Interviewer: What is the target?

Designer: A single-stranded DNA-binding protein from Nocardioides, possibly just one domain of it. The site is mostly strands, mixing hydrophobic and charged side chains, plus two loop residues.

Interviewer: The target sequence is: MKTGKEPDKTEDTTVVVNEVRLQGRLSRDPESRTLPSGDEMWTFLLVVPRPPGGRSRQSVDAIDCVVWGGRVRASVAGWAADDVVEVSGPLRKRFFQGGSGAASRVEVEVTAGRMVKRAAARREASA

The starting design, a 92-residue minibinder, is: MSERILREFERFLEEYSEAFYYYINEIIEKKGLEEALRATREFMEFLFEIYKKKYPELYKKMVPYFDEYLEAARKAVRAVFKAMERYEREAR

How do they meet?

Designer: Binder helix 1 runs past the target's Arg33, Met41, Trp68 and Arg94. Helix 2 meets Thr34 to Pro36, and helix 3 meets Lys93 and Phe95 to Gln97. Every structure and outcome here is computed, not measured. Each step makes substitutions in the best binder so far, the template, and is compared with it.

Interviewer: Take E26R+A76G. Glu26 rests on target Trp68, and Ala76 on Gln97.

Designer: Computed binding holds about level, so the template stays. Arg26 keeps the Trp68 contact, while Gly76 only grazes Gln97.

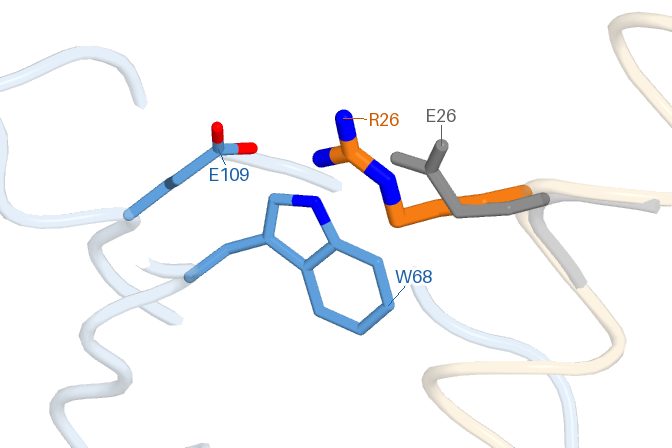
E26R near target Trp68 and Glu109, with the old side chain gray, the new one orange and target residues blue. In every panel, a dashed line is a polar contact in that particular model; some don't hold up in repeat predictions, and the text doesn't count them.

Interviewer: And F43I+V80F? Phe43 touches target Pro36; Val80 touches Phe95 and Phe96.

Designer: It underperforms badly in silico. No reliable bound arrangement emerges, so contacts cannot explain the loss.

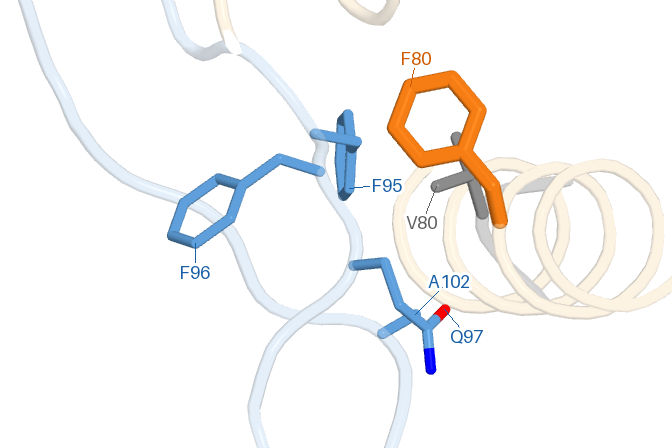
V80F near target Phe95, Phe96 and Gln97.

Interviewer: What about A19F+Y21M+M84V? Ala19 meets target Arg33 and Met41, Tyr21 meets Phe96 and Gln97, and Met84 meets Phe95.

Designer: Computed binding goes down sharply. Phe19 spreads onto Glu31, Ser32 and Thr43, Met21 loses Gln97, and Val84 keeps Phe95. Crowding at 19 or losing the ring at 21 may outweigh the added contacts.

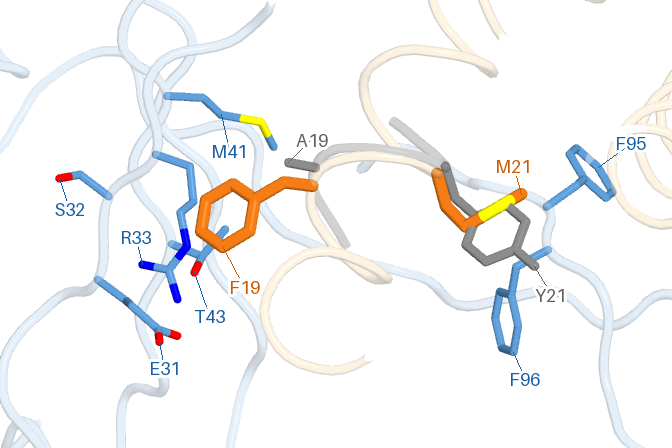
A19F and Y21M near target Arg33, Met41 and Phe96.

Interviewer: In Y16K+Y22M+Y87K, the tyrosines start on target Arg33, the Met41/Val66/Trp68/Arg94 patch, and Lys93 and Phe95, respectively.

Designer: That is predicted to diminish binding. Met22 keeps the patch, but Lys16 has no stable partner and Lys87 sits near Lys93. Both lysines put positive charge where a ring lay against a positive residue, a plausible cost.

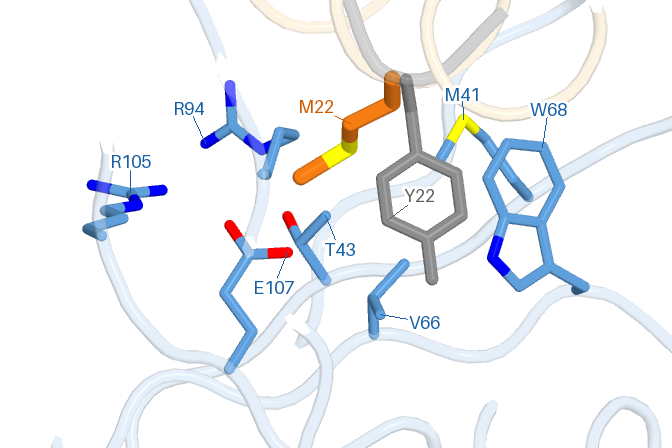
Y22M near target Met41, Val66, Trp68 and Arg94.

Interviewer: Try A19G+F46H. Ala19 contacts target Arg33 and Met41; Phe46 covers Thr34, Leu35 and Pro36.

Designer: The pair underperforms in silico. His46 hydrogen-bonds to the Thr34 backbone, while Gly19 hardly reaches the target. Glycine removes packing and can loosen a helix, though its share is uncertain.

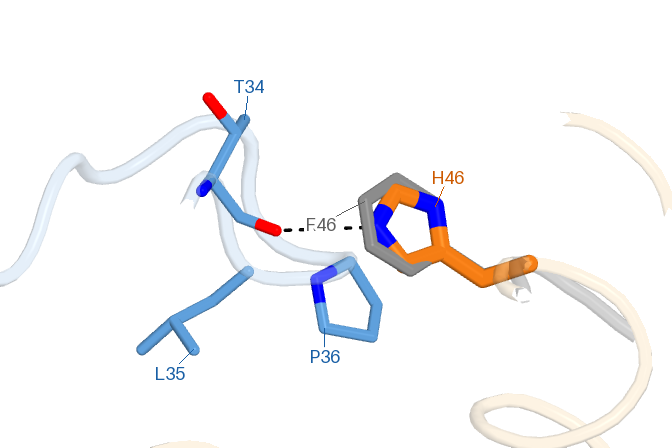
F46H near target Thr34, Leu35 and Pro36.

Interviewer: Now E15Q+E18M+A79K. Glu15 has a backbone hydrogen bond with target Arg33. Glu18 has one with Arg94, plus a salt bridge to Arg105. Ala79 brushes Gln97 and Ala102.

Designer: Predicted binding is essentially unchanged, and so is the template. Gln15 keeps the backbone bond, Met18 trades its polar links for packing on Thr43, and Lys79 stays peripheral. The Arg105 bridge seems dispensable.

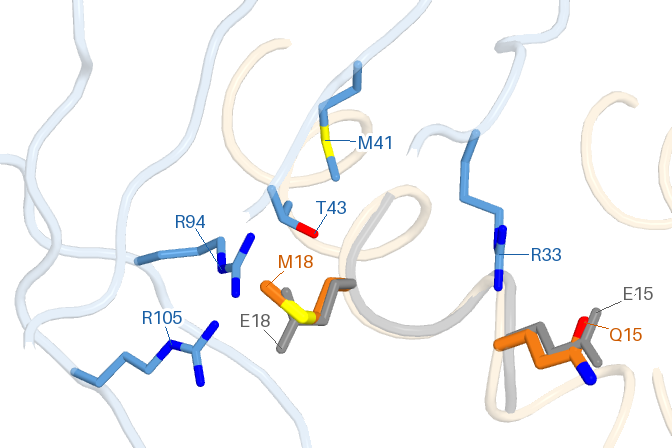
E18M and E15Q near target Arg33, Thr43 and Arg105.

Interviewer: And E18Q+Y21W+A79S? Glu18 links to target Arg94 and Arg105, Tyr21 lies on Phe96 and Gln97, and Ala79 skims Gln97 and Ala102.

Designer: This outperforms the template in silico and replaces it. Gln18 settles on Met41 and Thr43, Trp21 keeps both partners, and Ser79 stays marginal. The broader ring may cover Phe96 better, but no substitution is isolated.

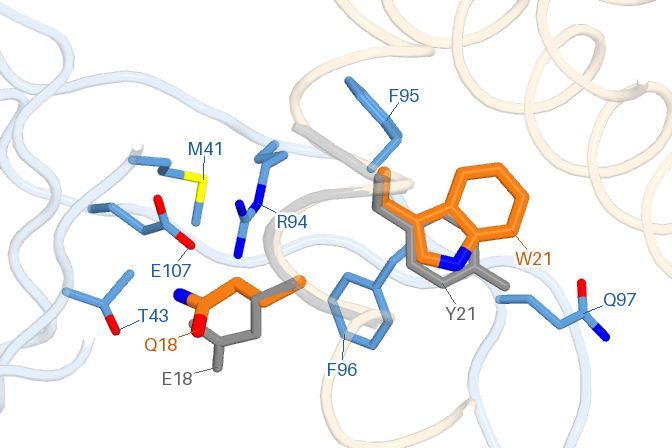
E18Q and Y21W near target Met41, Thr43, Phe96 and Gln97.

Interviewer: What of E15G+Y22V? In this template, Glu15 also forms a salt bridge with target Arg33, and Tyr22 sits on its patch, hydrogen-bonding to Trp68 and Glu109.

Designer: Computed binding goes up, and both are carried forward. Gly15 retains the backbone bond, and Val22 touches Met41, Trp68 and Arg94. Lost polar contacts don't explain a gain; perhaps compact valine lets the helix seat better.

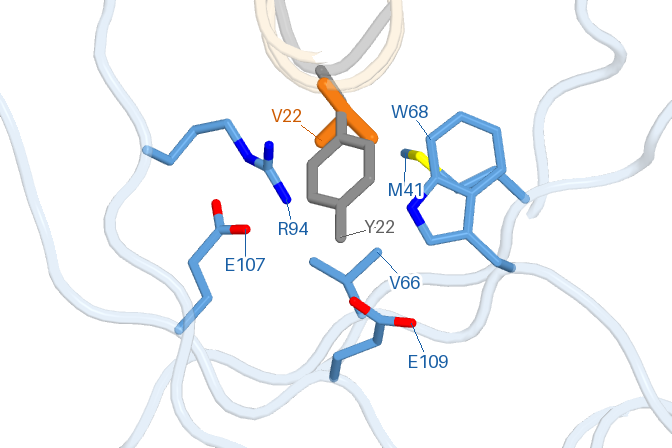
Y22V near target Met41, Trp68 and Arg94.

Interviewer: Consider Q18S+A19S+N25E. Gln18 now touches target Thr43 and hydrogen-bonds to Glu107. Ala19 meets Arg33 and Met41. Asn25 lies against Arg94 and Phe95, bonding to the latter's backbone.

Designer: These are predicted to diminish binding greatly. Ser18 loses Glu107, and Ser19 loses Arg33. Glu25 keeps the backbone bond and gains a salt bridge to Arg94, but stops packing against Phe95. The losses apparently outweigh the bridge.

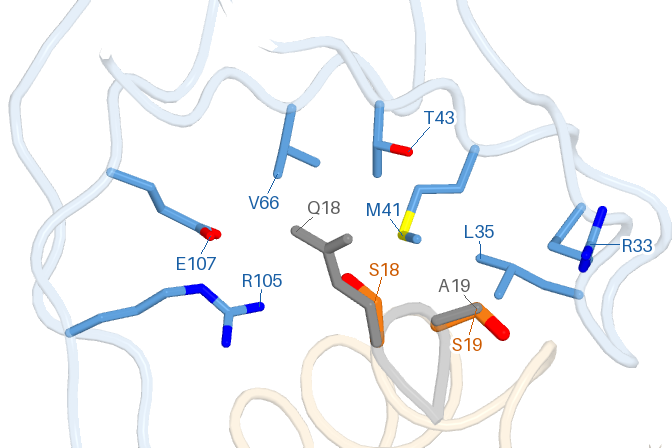
Q18S and A19S near target Arg33, Met41, Thr43 and Glu107.

Interviewer: And N25P+Y87R? Asn25 holds target Arg94 and Phe95; Tyr87 rests on Lys93 and Phe95.

Designer: Computed binding goes down steeply. Pro25 loses the hydrogen bond and probably distorts the helix, while Arg87 brings like charge near Lys93.

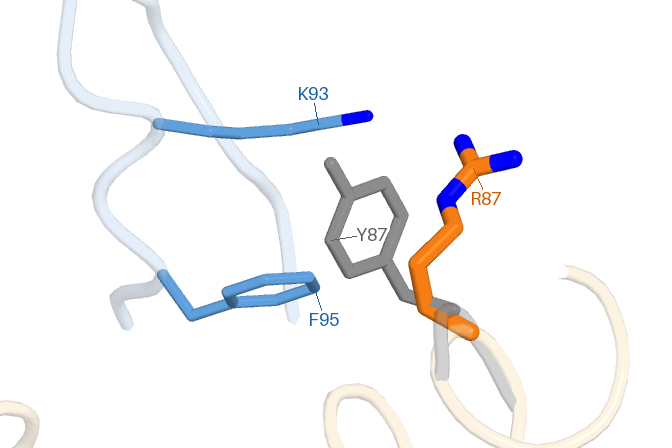
Y87R near target Lys93 and Phe95.

Interviewer: How about A76I+V80A? Ala76 touches target Gln97, and Val80 now spans Phe95 to Gln97.

Designer: In silico, it underperforms by a wide margin. Ile76 keeps Gln97, but Ala80 reaches only Phe95, which suggests alanine underfills this spot.

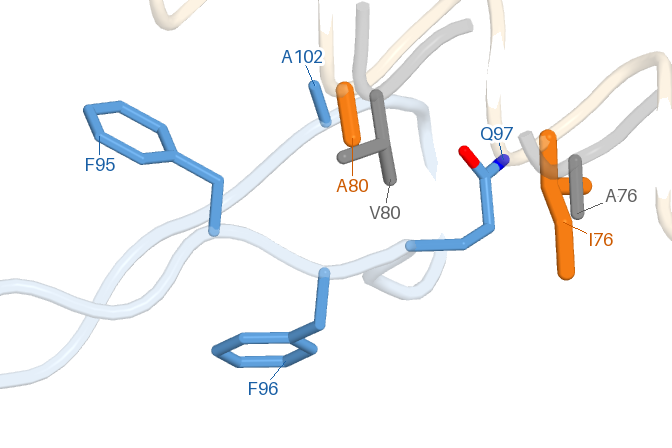
V80A and A76I near target Phe95, Phe96 and Gln97.

Interviewer: Take V22L+S79E+Y87W. Val22 meets target Met41, Trp68 and Arg94; Ser79 grazes Gln97 and Ala102; Tyr87 meets Lys93 and Phe95.

Designer: Computed binding goes down. Leu22 adds Val66, Trp87 keeps its partners, and Glu79 stays marginal. Elsewhere, Gln18 loses Glu107 and Val80 loses Gln97, so the extra bulk may shift the binder.

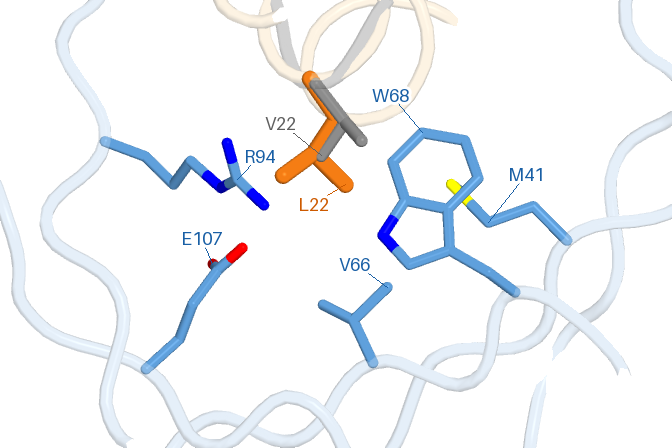
V22L near target Met41, Val66, Trp68 and Arg94.

Interviewer: And Y16W+Q18R? Tyr16 leans on target Arg33, and Gln18 engages Thr43 and Glu107.

Designer: It roughly ties in silico, leaving the template in place. Trp16 adds Thr34. Arg18 forms a salt bridge with Glu107 but approaches Arg105, so attraction and repulsion may cancel.

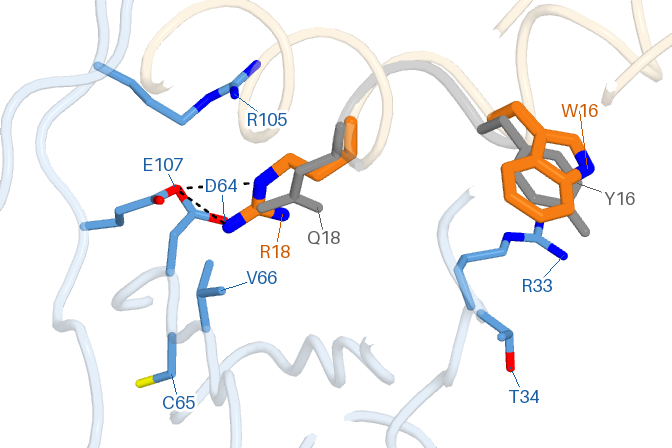
Q18R and Y16W near target Arg33, Thr34, Arg105 and Glu107.

Interviewer: Then Y23L+F46W? Tyr23 touches target Pro36, and Phe46 covers Thr34 to Pro36.

Designer: Together they are predicted to diminish binding. Trp46 keeps the same partners, but Leu23 makes no lasting contact. Aromatic rings stack well on proline, so losing Tyr23 may be the cost.

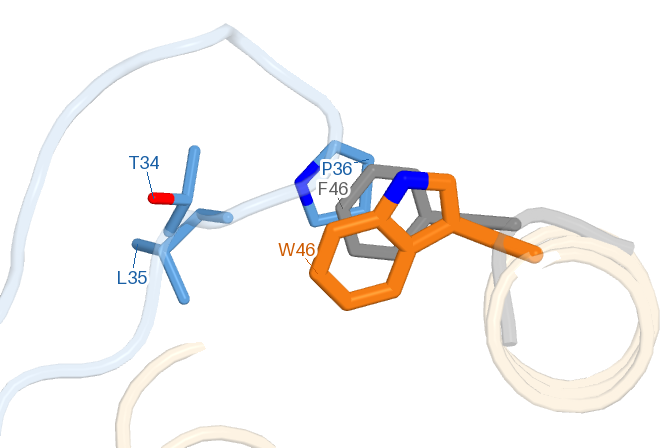
F46W near target Thr34, Leu35 and Pro36.

Interviewer: What about Y16V+N25D? Tyr16 rests on target Arg33; Asn25 on Arg94 and Phe95.

Designer: There is a large drop in computed binding. Asp25 preserves the contacts and adds a salt bridge to Arg94, while Val16 scarcely reaches Arg33. The lost ring is a suspect, though charge at 25 may also hurt.

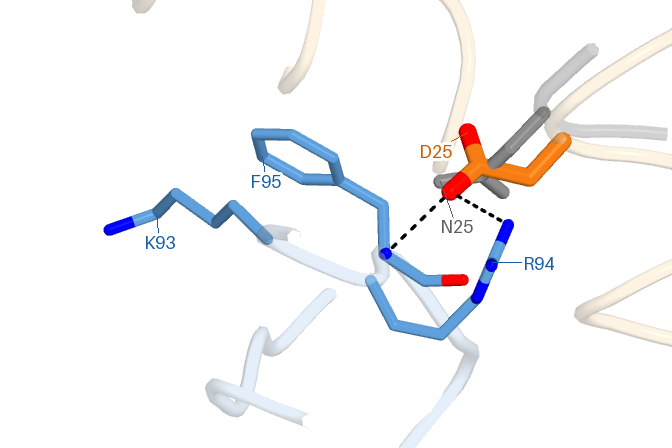
N25D near target Arg94 and Phe95.

Interviewer: Now E26D+F46H. Glu26 only skims target Trp68 here, and Phe46 lies along Thr34 to Pro36.

Designer: This is predicted to boost binding and becomes the template. Asp26 rests against Trp68, and His46 adds the Thr34 backbone bond while keeping all three partners. Binder Val22 gains Val66, and Tyr23 gains Leu35. The earlier loss with F46H may therefore reflect A19G, though the templates differ.

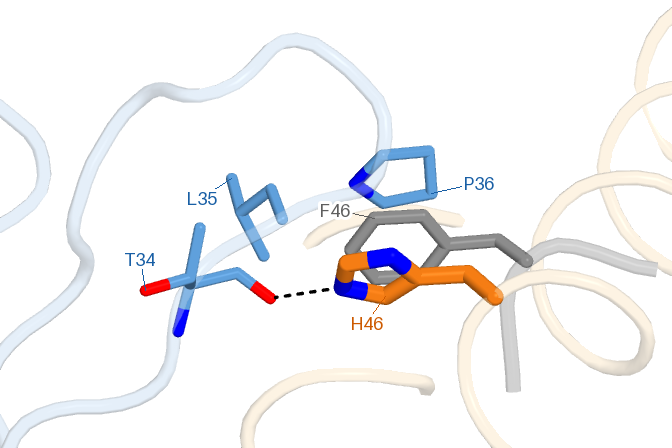
F46H near target Thr34, Leu35 and Pro36.

Interviewer: And A19L+V22G? Ala19 now touches only target Arg33, while Val22 contacts Met41, Val66, Trp68 and Arg94.

Designer: It underperforms in silico. Leu19 extends to Leu35, Met41 and Trp68, but Gly22 all but leaves the patch. Bulk at 19 apparently cannot replace a side chain at 22.

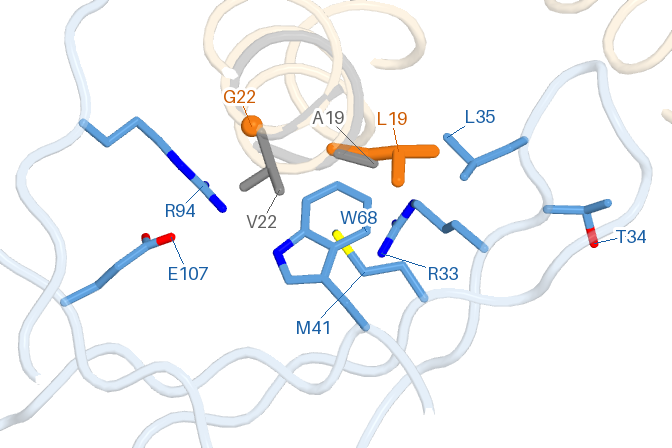
A19L and V22G near target Arg33, Met41, Trp68 and Arg94.

Interviewer: Try Q18N+N25F. Gln18 hydrogen-bonds to target Glu107, and Asn25 to the Phe95 backbone.

Designer: Computed binding goes down. The shorter Asn18 bonds to Arg94 instead, and Phe25 keeps its packing but cannot donate a side-chain hydrogen bond. Either lost bond could matter.

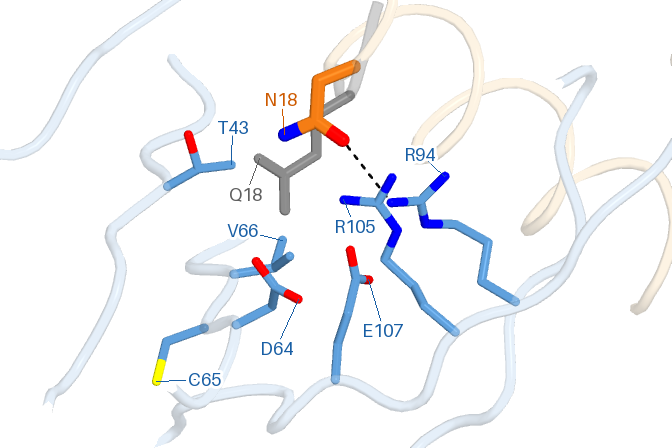
Q18N near target Thr43, Arg94 and Glu107.

Interviewer: And N25E+Y87F? Asn25 contacts target Arg94 and Phe95; Tyr87 contacts Lys93 and Phe95.

Designer: The pair is predicted to diminish binding. Phe87 keeps both partners. Glu25 again gains the Arg94 salt bridge and loses packing on Phe95, probably a poor trade, though the missing hydroxyl at 87 could contribute.

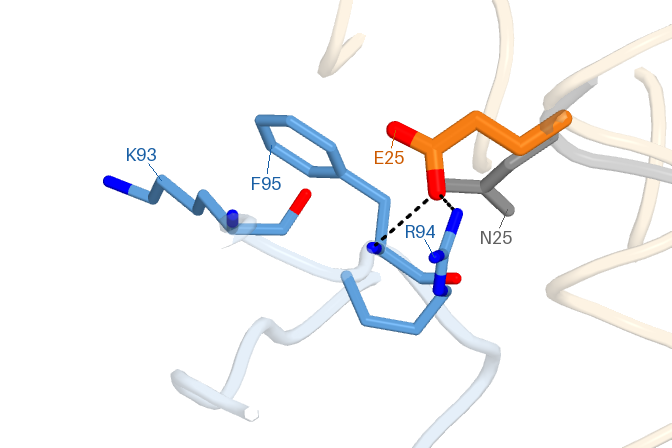
N25E near target Arg94 and Phe95.

Interviewer: Which design is best overall?

Designer: The one carrying E15G+E18Q+Y21W+Y22V+E26D+F46H+A79S. It far outperforms the start in silico, with a confidently predicted interface.

Its sequence is: MSERILREFERFLEGYSQAFWVYINDIIEKKGLEEALRATREFMEHLFEIYKKKYPELYKKMVPYFDEYLEAARKAVRSVFKAMERYEREAR

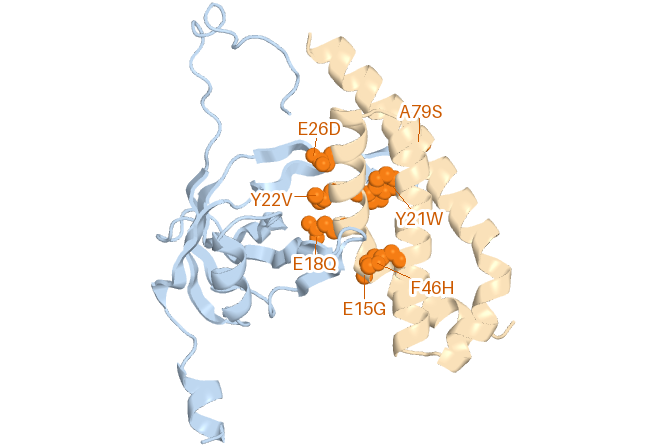
The final complex, target pale blue and binder pale orange, with side chains that differ from the start as orange spheres.

Interviewer: What does this target want from a binder?

Designer: Since substitutions come in groups, individual preferences are inferences. On binder helix 1, the predictions favor aromatic rings at 16, 21 and 23, against target Arg33, Phe96 and Pro36 respectively. They favor glutamine at 18 reaching Glu107, alanine at 19, and compact valine at 22 on the Met41/Trp68 patch. Neutral Asn25 bonds to the Phe95 backbone, with Asp26 beside Trp68.

On helix 2, they favor Phe43 and His46 along target Thr34 to Pro36. On helix 3, Val80, Met84 and Tyr87 gather around Phe95.

They disfavor positive charge at 87, glycine at 19 or 22, and resizing Val80. Every step that replaces Asn25 underperforms in silico, even those adding a salt bridge.